# Side-chain substitutions in a nanobody against a Macrococcus SCP domain

The target was an SCP domain-containing protein from Macrococcus, possibly one domain of a longer chain.

Target sequence: MNGERTKRGIAPLYYNSNTSVISGTNTRAYEVTRYFSHYRPNGTLFTTAFAPAVRPYVKGENVMRRALRTGEMPTSDARYLAKMMFEQWKQSPDHLQNMLRTSYKRASISVKVAYDAKAKRNYYYAVQIFTTK

Its site combined helices, loops and a short strand, with both aromatic and charged side chains. The binder, a nanobody, met it mainly through CDR3, with help from CDR2.

Starting nanobody: QVQLVETGGGLVQAGGSLRLSCVASGGTSSISAMGWFRQAPGKERDFVAGIEWSDGETYYQDSVKGRFTISRDNAKNTVYLQMNSLKPEDTAVYYCKADVVTVGLSVTVDDVWGRGTLVTVSS

The two are predicted to dock like this:
């Protein structure tokens, strides 16, 4: 992510260590395994997953999913997961433009694995949250 | 395009009250939240109060809790800020802000601002 910003002269993003931002990001990652959308299962926008104190600063979301091969075991290798997520989002103009918005200062990321019974496959689901503080 | 118009600013003595109004027009179905910010001379624009459009949840800067109340009238697309027990340090230009959502493959929330209304609190 920061490589693409640096190439373009945009300030790098830092990870957001605020516990309410992390908690909301993890909640979103869980929700997208069940309902793959920027809206929550209760019909509200993703921002409502975050405590009110941080909501004014939560300004963007990217989501993705990617199937594992049949029989492939999921990994928790952070470097592999980060590369997989950012390469996929980078190839999507909308997701790339979101990652490049200059108003963002920090980001929070969460990845979950869930089985899709209709597809009979495990998927990685990832949520990337952008904040202005 | 969402447009915001603030009214209700003015001069008031310390301890007094004012009610600010902000009317939203154009594309208002894209609004997810509204709120108020203020900017005192020589300072940055600071958050004051906000209200979530979907469930009406409100949130406040600590320095205004118990003195200021944000509310909405959905039929009029209007947000109010009731300011009680005003202090000279509340003197600022007050700006209404709307969170305007764009949904595609990704989602972004843009800030739309009103022109501001001046509140002056004399001692």
């Amino acid at each position: 992510m920061n490589g693409e910003r640096t190439k373009r002269g945009i300030a790098p993003l830092y990870y957001n260590s605020n516990t309410s931002v992390i908690s909301g990001t993890n909640t979103r990652a869980y929700e997208v395994t069940r309902y793959f959308s920027h809206y929550r299962p209760n019909g509200t926008l993703f921002t409502t997953a975050f405590a009110p104190a941080v909501r004014p600063y939560v300004k963007g979301e990217n989501v993705m999913r990617r199937a594992l091969r049949t029989g492939e075991m999921p990994t928790s290798d952070a470097r592999y997961l980060a590369k997989m997520m950012f390469e996929q989002w980078k190839q999507s103009p909308d997701h790339l433009q979101n990652m490049l918005r200059t108003s963002y200062k920090r980001a929070s990321i969460s990845v979950k694995v869930a089985y899709d019974a209709k597809a009979k496959r495990n998927y990685y689901y990832a949520v990337q949250i952008f904040t202005t503080k | 395009q969402v447009q915001l118009v603030e009214t209700g600013g003015g001069l008031v003595q310390a301890g007094g009250s004012l009610r600010l109004s902000c009317v939203a027009s154009g594309g208002t179905s894209s609004i997810s939240a509204m709120g108020w910010f203020r900017q005192a001379p020589g300072k940055e624009r600071d958050f004051v109060a906000g209200i979530e459009w979907s469930d009406g949840e409100t949130y406040y800067q600590d320095s205004v809790k118990g003195r200021f109340t944000i509310s909405r009238d959905n039929a009029k697309n209007t947000v109010y800020l009731q300011m009680n027990s005003l202090k000279p340090e509340d003197t600022a230009v007050y700006y209404c802000k709307a969170d305007v959502v764009t949904v595609g493959l990704s989602v972004t929330v843009d800030d739309v601002w009103g022109r501001g209304t001046l509140v002056t609190v004399s001692s």

All structures and changes in binding were computed, not measured. Numbering runs sequentially along each chain rather than by an antibody scheme. Every substitution was made in the binder, on the best design so far, called the template.

1. The first variant changed V to A at position 103 and S to D at position 106. V103 had rested on target Y39, while S106 hydrogen-bonded to the backbone of target D94 and lay against H95 and N98. In predicted binding, the advantage went to the template. The variant could not be placed reliably, perhaps partly because aspartate brought a negative charge beside target D94.

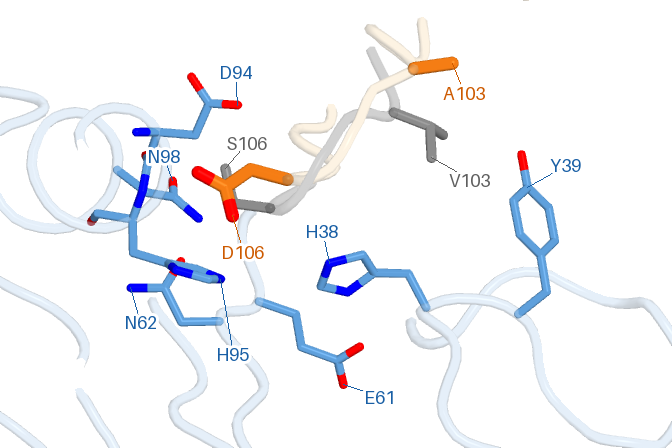
S106D and V103A near target Y39, D94 and H95, with old side chains gray, new ones orange and target residues blue. Dashes in these pictures mark polar contacts in a single prediction; a bond that most other predictions lack is treated as absent in the text.

2. Y to R at position 59 was paired with D to N at position 111. The tyrosine had touched target P52, and the aspartate formed a salt bridge with target K59. Were the binder to take on both, the expected result would be a loss of binding. The modeled pose was uncertain, though chemically the pair removed an aromatic ring and a complementary charge.

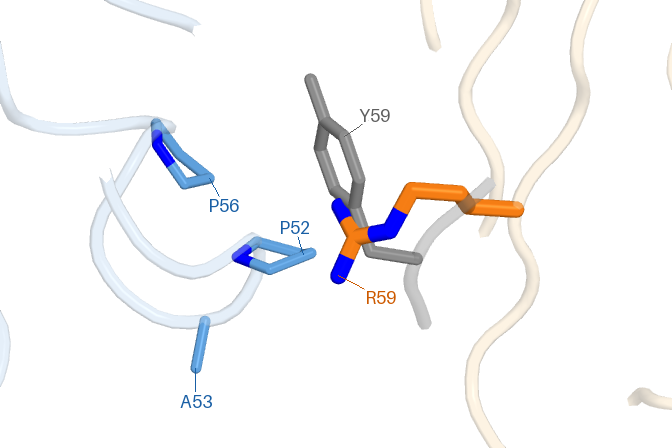
Y59R beside target P52 and P56.

3. E to Y at position 57 accompanied V to W at position 109. E57 had formed a salt bridge with target R55, and V109 met target K59 through both side chain and backbone. When these were modeled, the complex was destabilized. No dependable arrangement emerged; tryptophan may have been too bulky beside the strand.

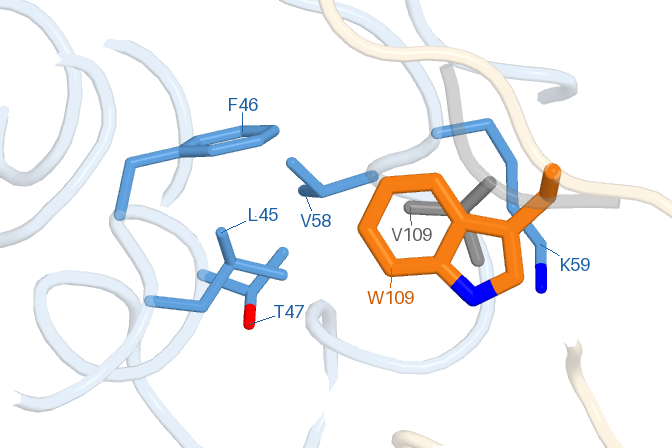
V109W near target F46 and K59.

4. S to L at position 106 and D to I at position 111 replaced the polar partners of target D94 and K59. The prediction amounted to a setback. The binder's placement was doubtful, but neither hydrocarbon side chain could have supplied the original hydrogen bond or salt bridge.

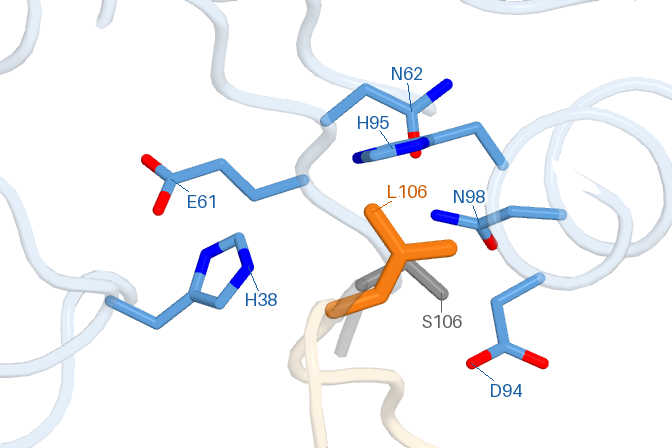
S106L among target D94, H95 and N98.

5. E to Q at position 52 came with V to I at position 109. E52 had touched target T48 and paired with R55, while V109 lay along target K59. Together they boosted predicted binding, and the variant became the template. Q52 kept T48 but gave up the salt bridge. I109 retained the backbone hydrogen bond and also reached target F46, added hydrophobic contact that may have outweighed the losses.

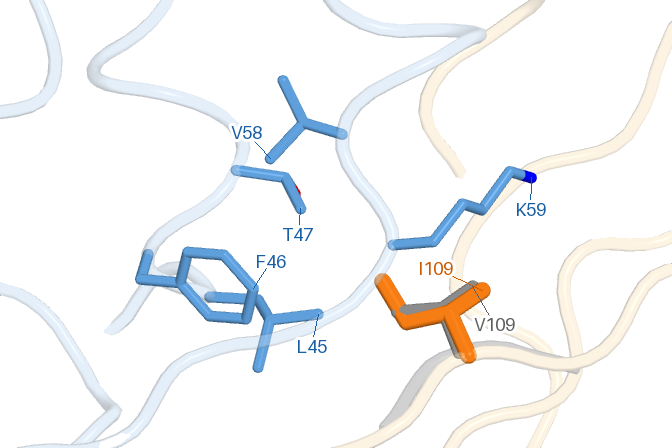
V109I near target F46 and K59.

6. Next came S to Q at position 106 and V to H at position 107. S106 had hydrogen-bonded to target D94; V107 sat against target H38 and F46, its backbone bonded to E61 and N98. The variant behaved in the model as a severely compromised binder. Its pose was unresolved, possibly because two larger side chains crowded this closely fitted stretch.

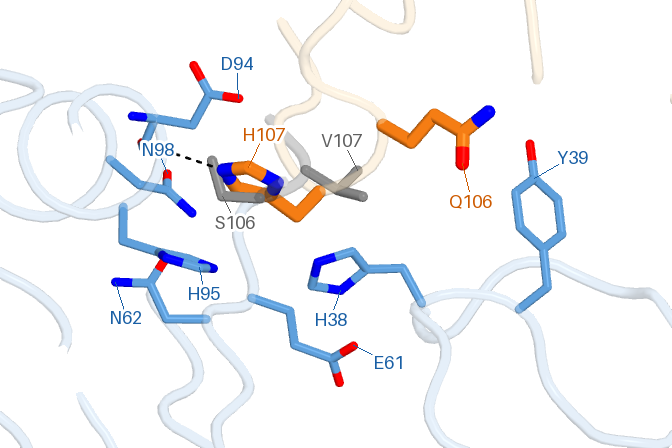
V107H and S106Q near target H38, E61 and D94.

7. V to A at position 107 was combined with D to E at position 111, altering the residue against target H38 and F46 and a salt bridge to target K59. The computed advantage went to the variant, which was carried forward. A107 preserved valine's contacts, and the longer E111 lay against K59 while keeping the bridge. Binder V103 settled onto target H38 and Y39, although I109 left F46. A smaller residue at 107 may have let the loop seat more closely.

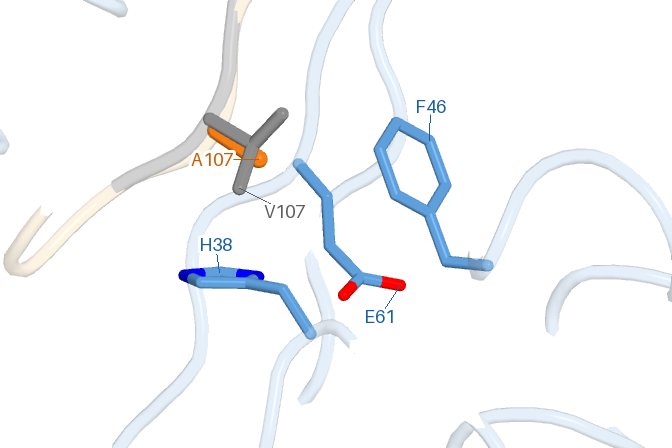
V107A beside target H38, F46 and E61.

8. S to V at position 32, in CDR1, joined L to S at position 105. S32 had only grazed target L45; L105 rested on target D94 and made backbone hydrogen bonds to H38 and H95. Adopting both would be expected to weaken binding. V32 gained contact with L45 and S105 kept leucine's partners, so the contacts did not explain the loss.

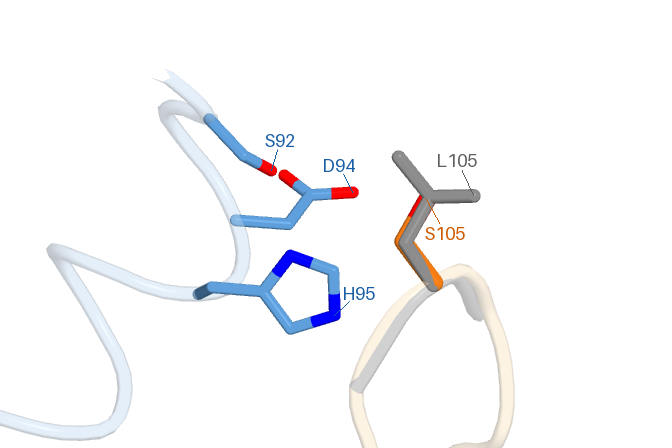
L105S near target D94 and H95.

9. Y to F at position 59 and S to R at position 106 altered the ring on target P52 and P56 and the hydroxyl beside target D94. The modeled complex was greatly destabilized, and no trustworthy pose was found. Arginine's charge suited D94 in principle, but its length probably did not suit the space.

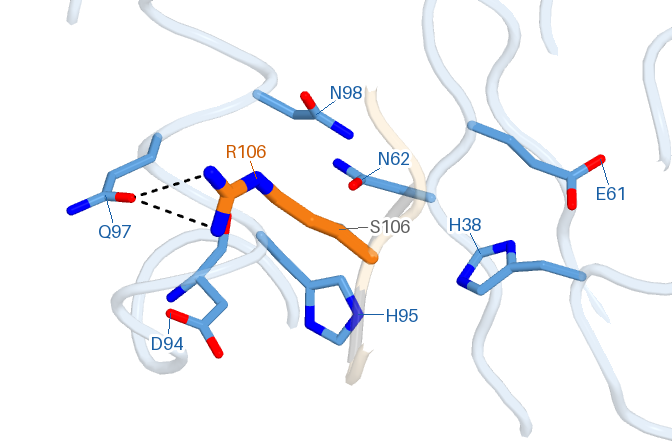
S106R among target D94, H95 and N98.

10. The same residues, partners of the target's prolines and D94, were changed again: Y to D at position 59 and S to A at position 106. The computed outcome was a setback. D59 scarcely reached P52, and A106 still touched target H95 and N98 but lost the hydrogen bonds to D94. Small size alone was apparently not enough at 106, although losing the ring could also explain the result.

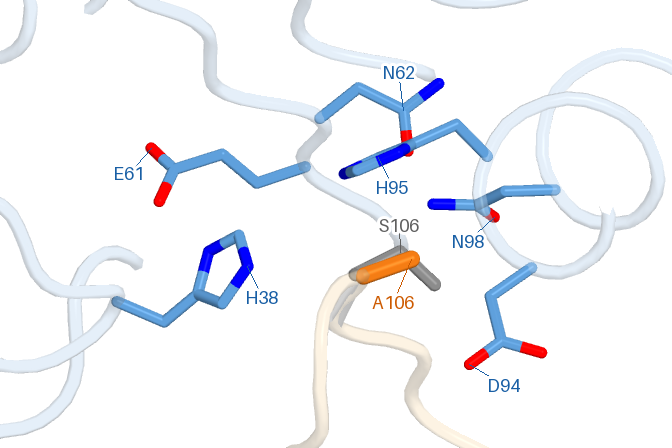
S106A near target D94, H95 and N98.

11. S to N at position 106 came with D to S at position 110. The serine had bonded to target D94, and the aspartate formed a salt bridge with target R101. The pair reduced predicted binding. N106 kept one hydrogen bond to the D94 backbone but left target H95, while S110 hardly met R101. Either loss could have been responsible.

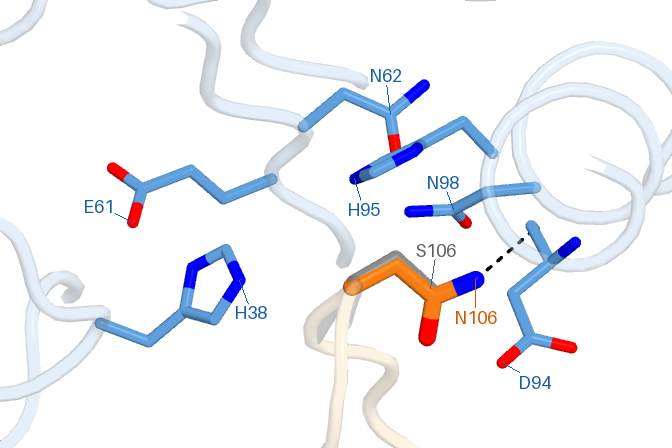
S106N near target D94, H95 and N98.

12. S to G at position 30 accompanied G to R at position 104. S30 had no lasting target contact, and G104 only brushed target H38 and D94. The variant was modeled as an improved binder and became the template. G30 made no steady contact, but R104 lay against D94 and binder L105 gained contact with target H95. Positive charge near D94 may have helped, though no salt bridge appeared.

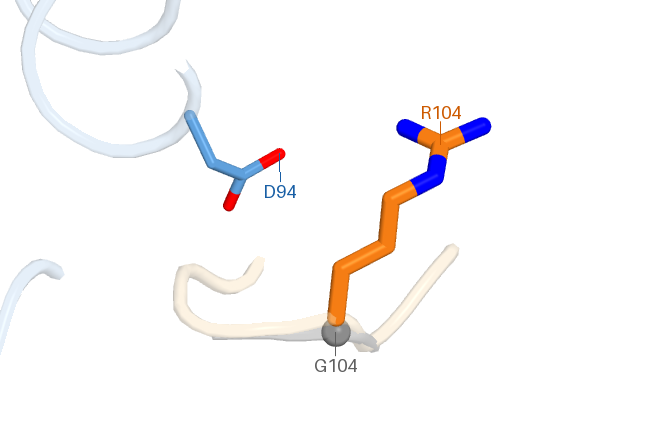
G104R beside target D94.

13. D to S at position 99 was paired with V to I at position 103. D99 had formed a salt bridge with target K59, and V103 rested on target H38 and Y39. Predicted binding favored the template by a wide margin. I103 kept both partners, but S99 lost touch with the target, and contacts with target T48, R55 and P56 vanished elsewhere. The bridge may have held the nanobody's body in position.

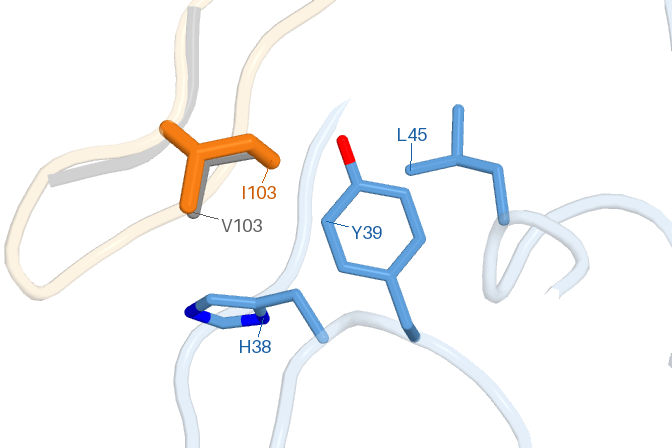
V103I near target H38 and Y39.

14. T to P at position 58 and T to R at position 102 replaced two residues with no steady target contact. With both, the expected result was better binding, and they were carried forward. Neither new residue engaged the target, and binder E57 lost its bridge to target R55, so the contacts left the gain unexplained.

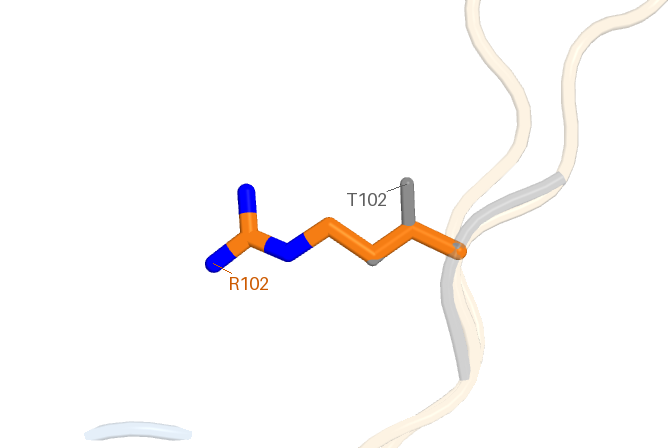
T102R, with no target residue close enough to be drawn.

15. S to N at position 106 returned with A to W at position 107, replacing the partners of target D94 and of target H38, F46 and E61. In the model, the complex was strongly destabilized. N106 bonded instead to target H38 and N62. W107 reached target Y39 but lost the backbone bond to E61, while binder V101 and V103 lost their contacts. The large ring probably displaced the loop.

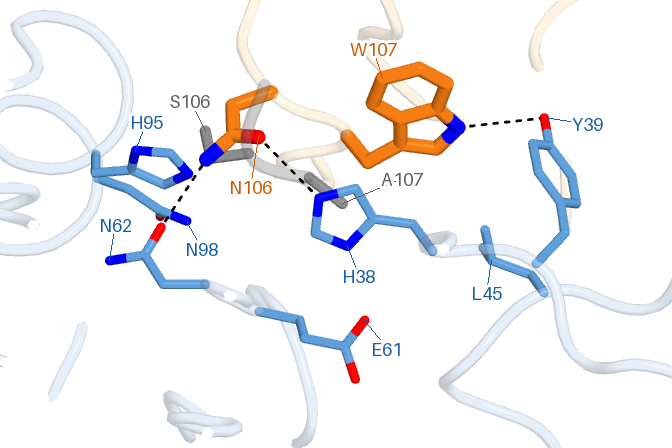
S106N and A107W near target H38, Y39 and N62.

16. S to L at position 106 and A to F at position 107 again altered the residues facing target D94 and F46. The prediction was a major setback. Both new side chains lay on target H38, and the backbone bond to E61 survived, but the bonds from these positions to D94 and N98 did not. Binder V101 and V103 again came away, consistent with crowding.

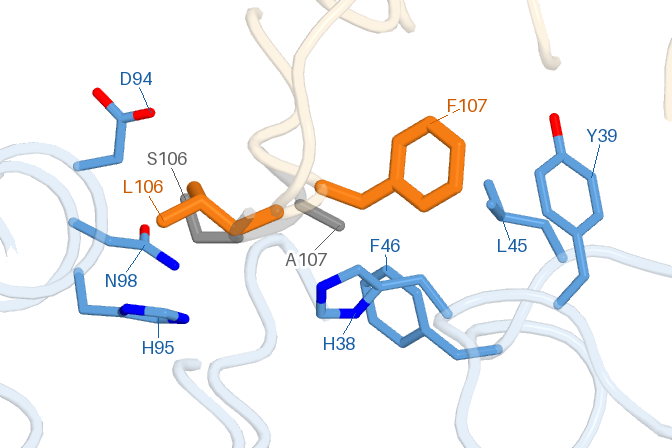
A107F and S106L near target H38, F46 and D94.

17. Y to N at position 59 came with R to K at position 104. Y59 had spanned target P52, R55 and P56, whereas R104 by now only skimmed target H38 and D94. These substitutions sharply reduced predicted binding. N59 kept only P52, while K104 remained as marginal as arginine, making the lost aromatic surface the likelier cause.

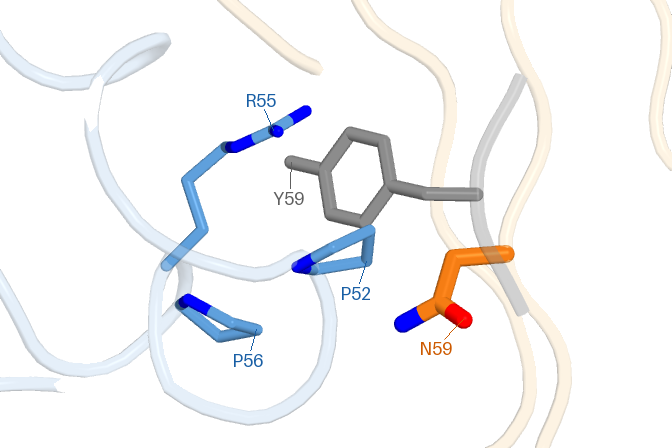
Y59N near target P52, R55 and P56.

18. V to L at position 103 joined L to V at position 105, whose original residues rested on target H38 and Y39 and on target D94 and H95, respectively. The variant was computed to be roughly equivalent to the template, which was retained. Both side chains kept their partners and only a backbone bond to H95 was lost, suggesting some freedom in aliphatic size.

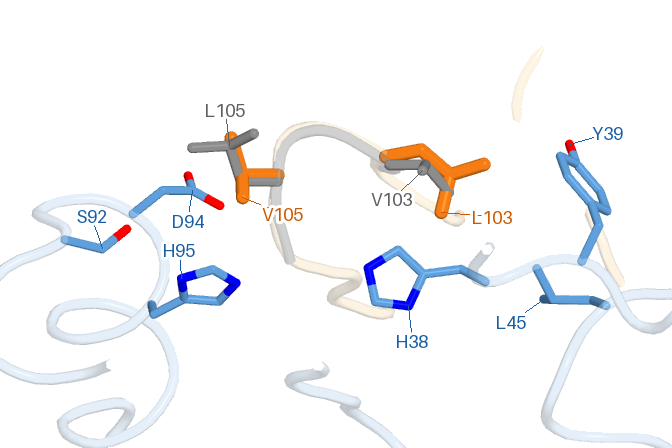
L105V and V103L near target H38, Y39, D94 and H95.

The best design was variant 14, predicted to bind far better than the start, with a confidently modeled interface. It carried G30, Q52, P58, R102, R104, A107, I109 and E111. All had entered in pairs, so none could be credited alone.

Final nanobody: QVQLVETGGGLVQAGGSLRLSCVASGGTSGISAMGWFRQAPGKERDFVAGIQWSDGEPYYQDSVKGRFTISRDNAKNTVYLQMNSLKPEDTAVYYCKADVVRVRLSATIDEVWGRGTLVTVSS

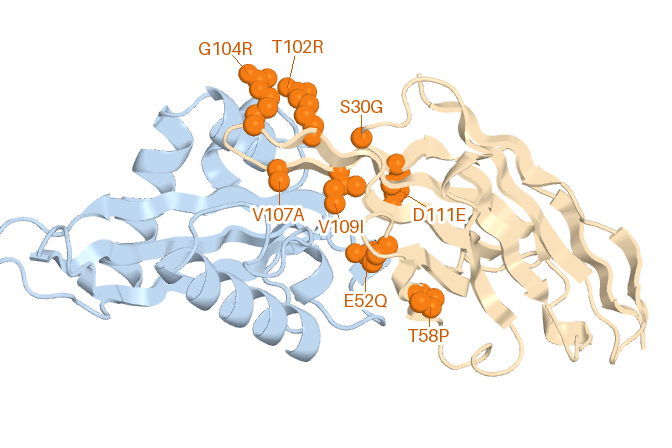
The final complex, with the target pale blue, the binder pale orange and side chains differing from the start as orange spheres.

Against this target, the predictions favored a CDR3 held by backbone hydrogen bonds from binder positions 105, 107 and 109 to target H38, D94, H95, K59 and E61. They favored serine at 106, bonded to target D94, and a small side chain at 107. Aliphatic residues suited 101, 103, 105 and 109. Acidic residues at 99 and 111 complemented target K59, and D110 complemented target R101. Outside CDR3, binder Y59 and F47 covered the target's proline patch, while the salt bridges to target R55 appeared dispensable. With the caution that every test changed two residues, the predictions argued against replacing binder S106 or Y59, placing large rings at 107 or 109, or neutralizing the CDR3 acids.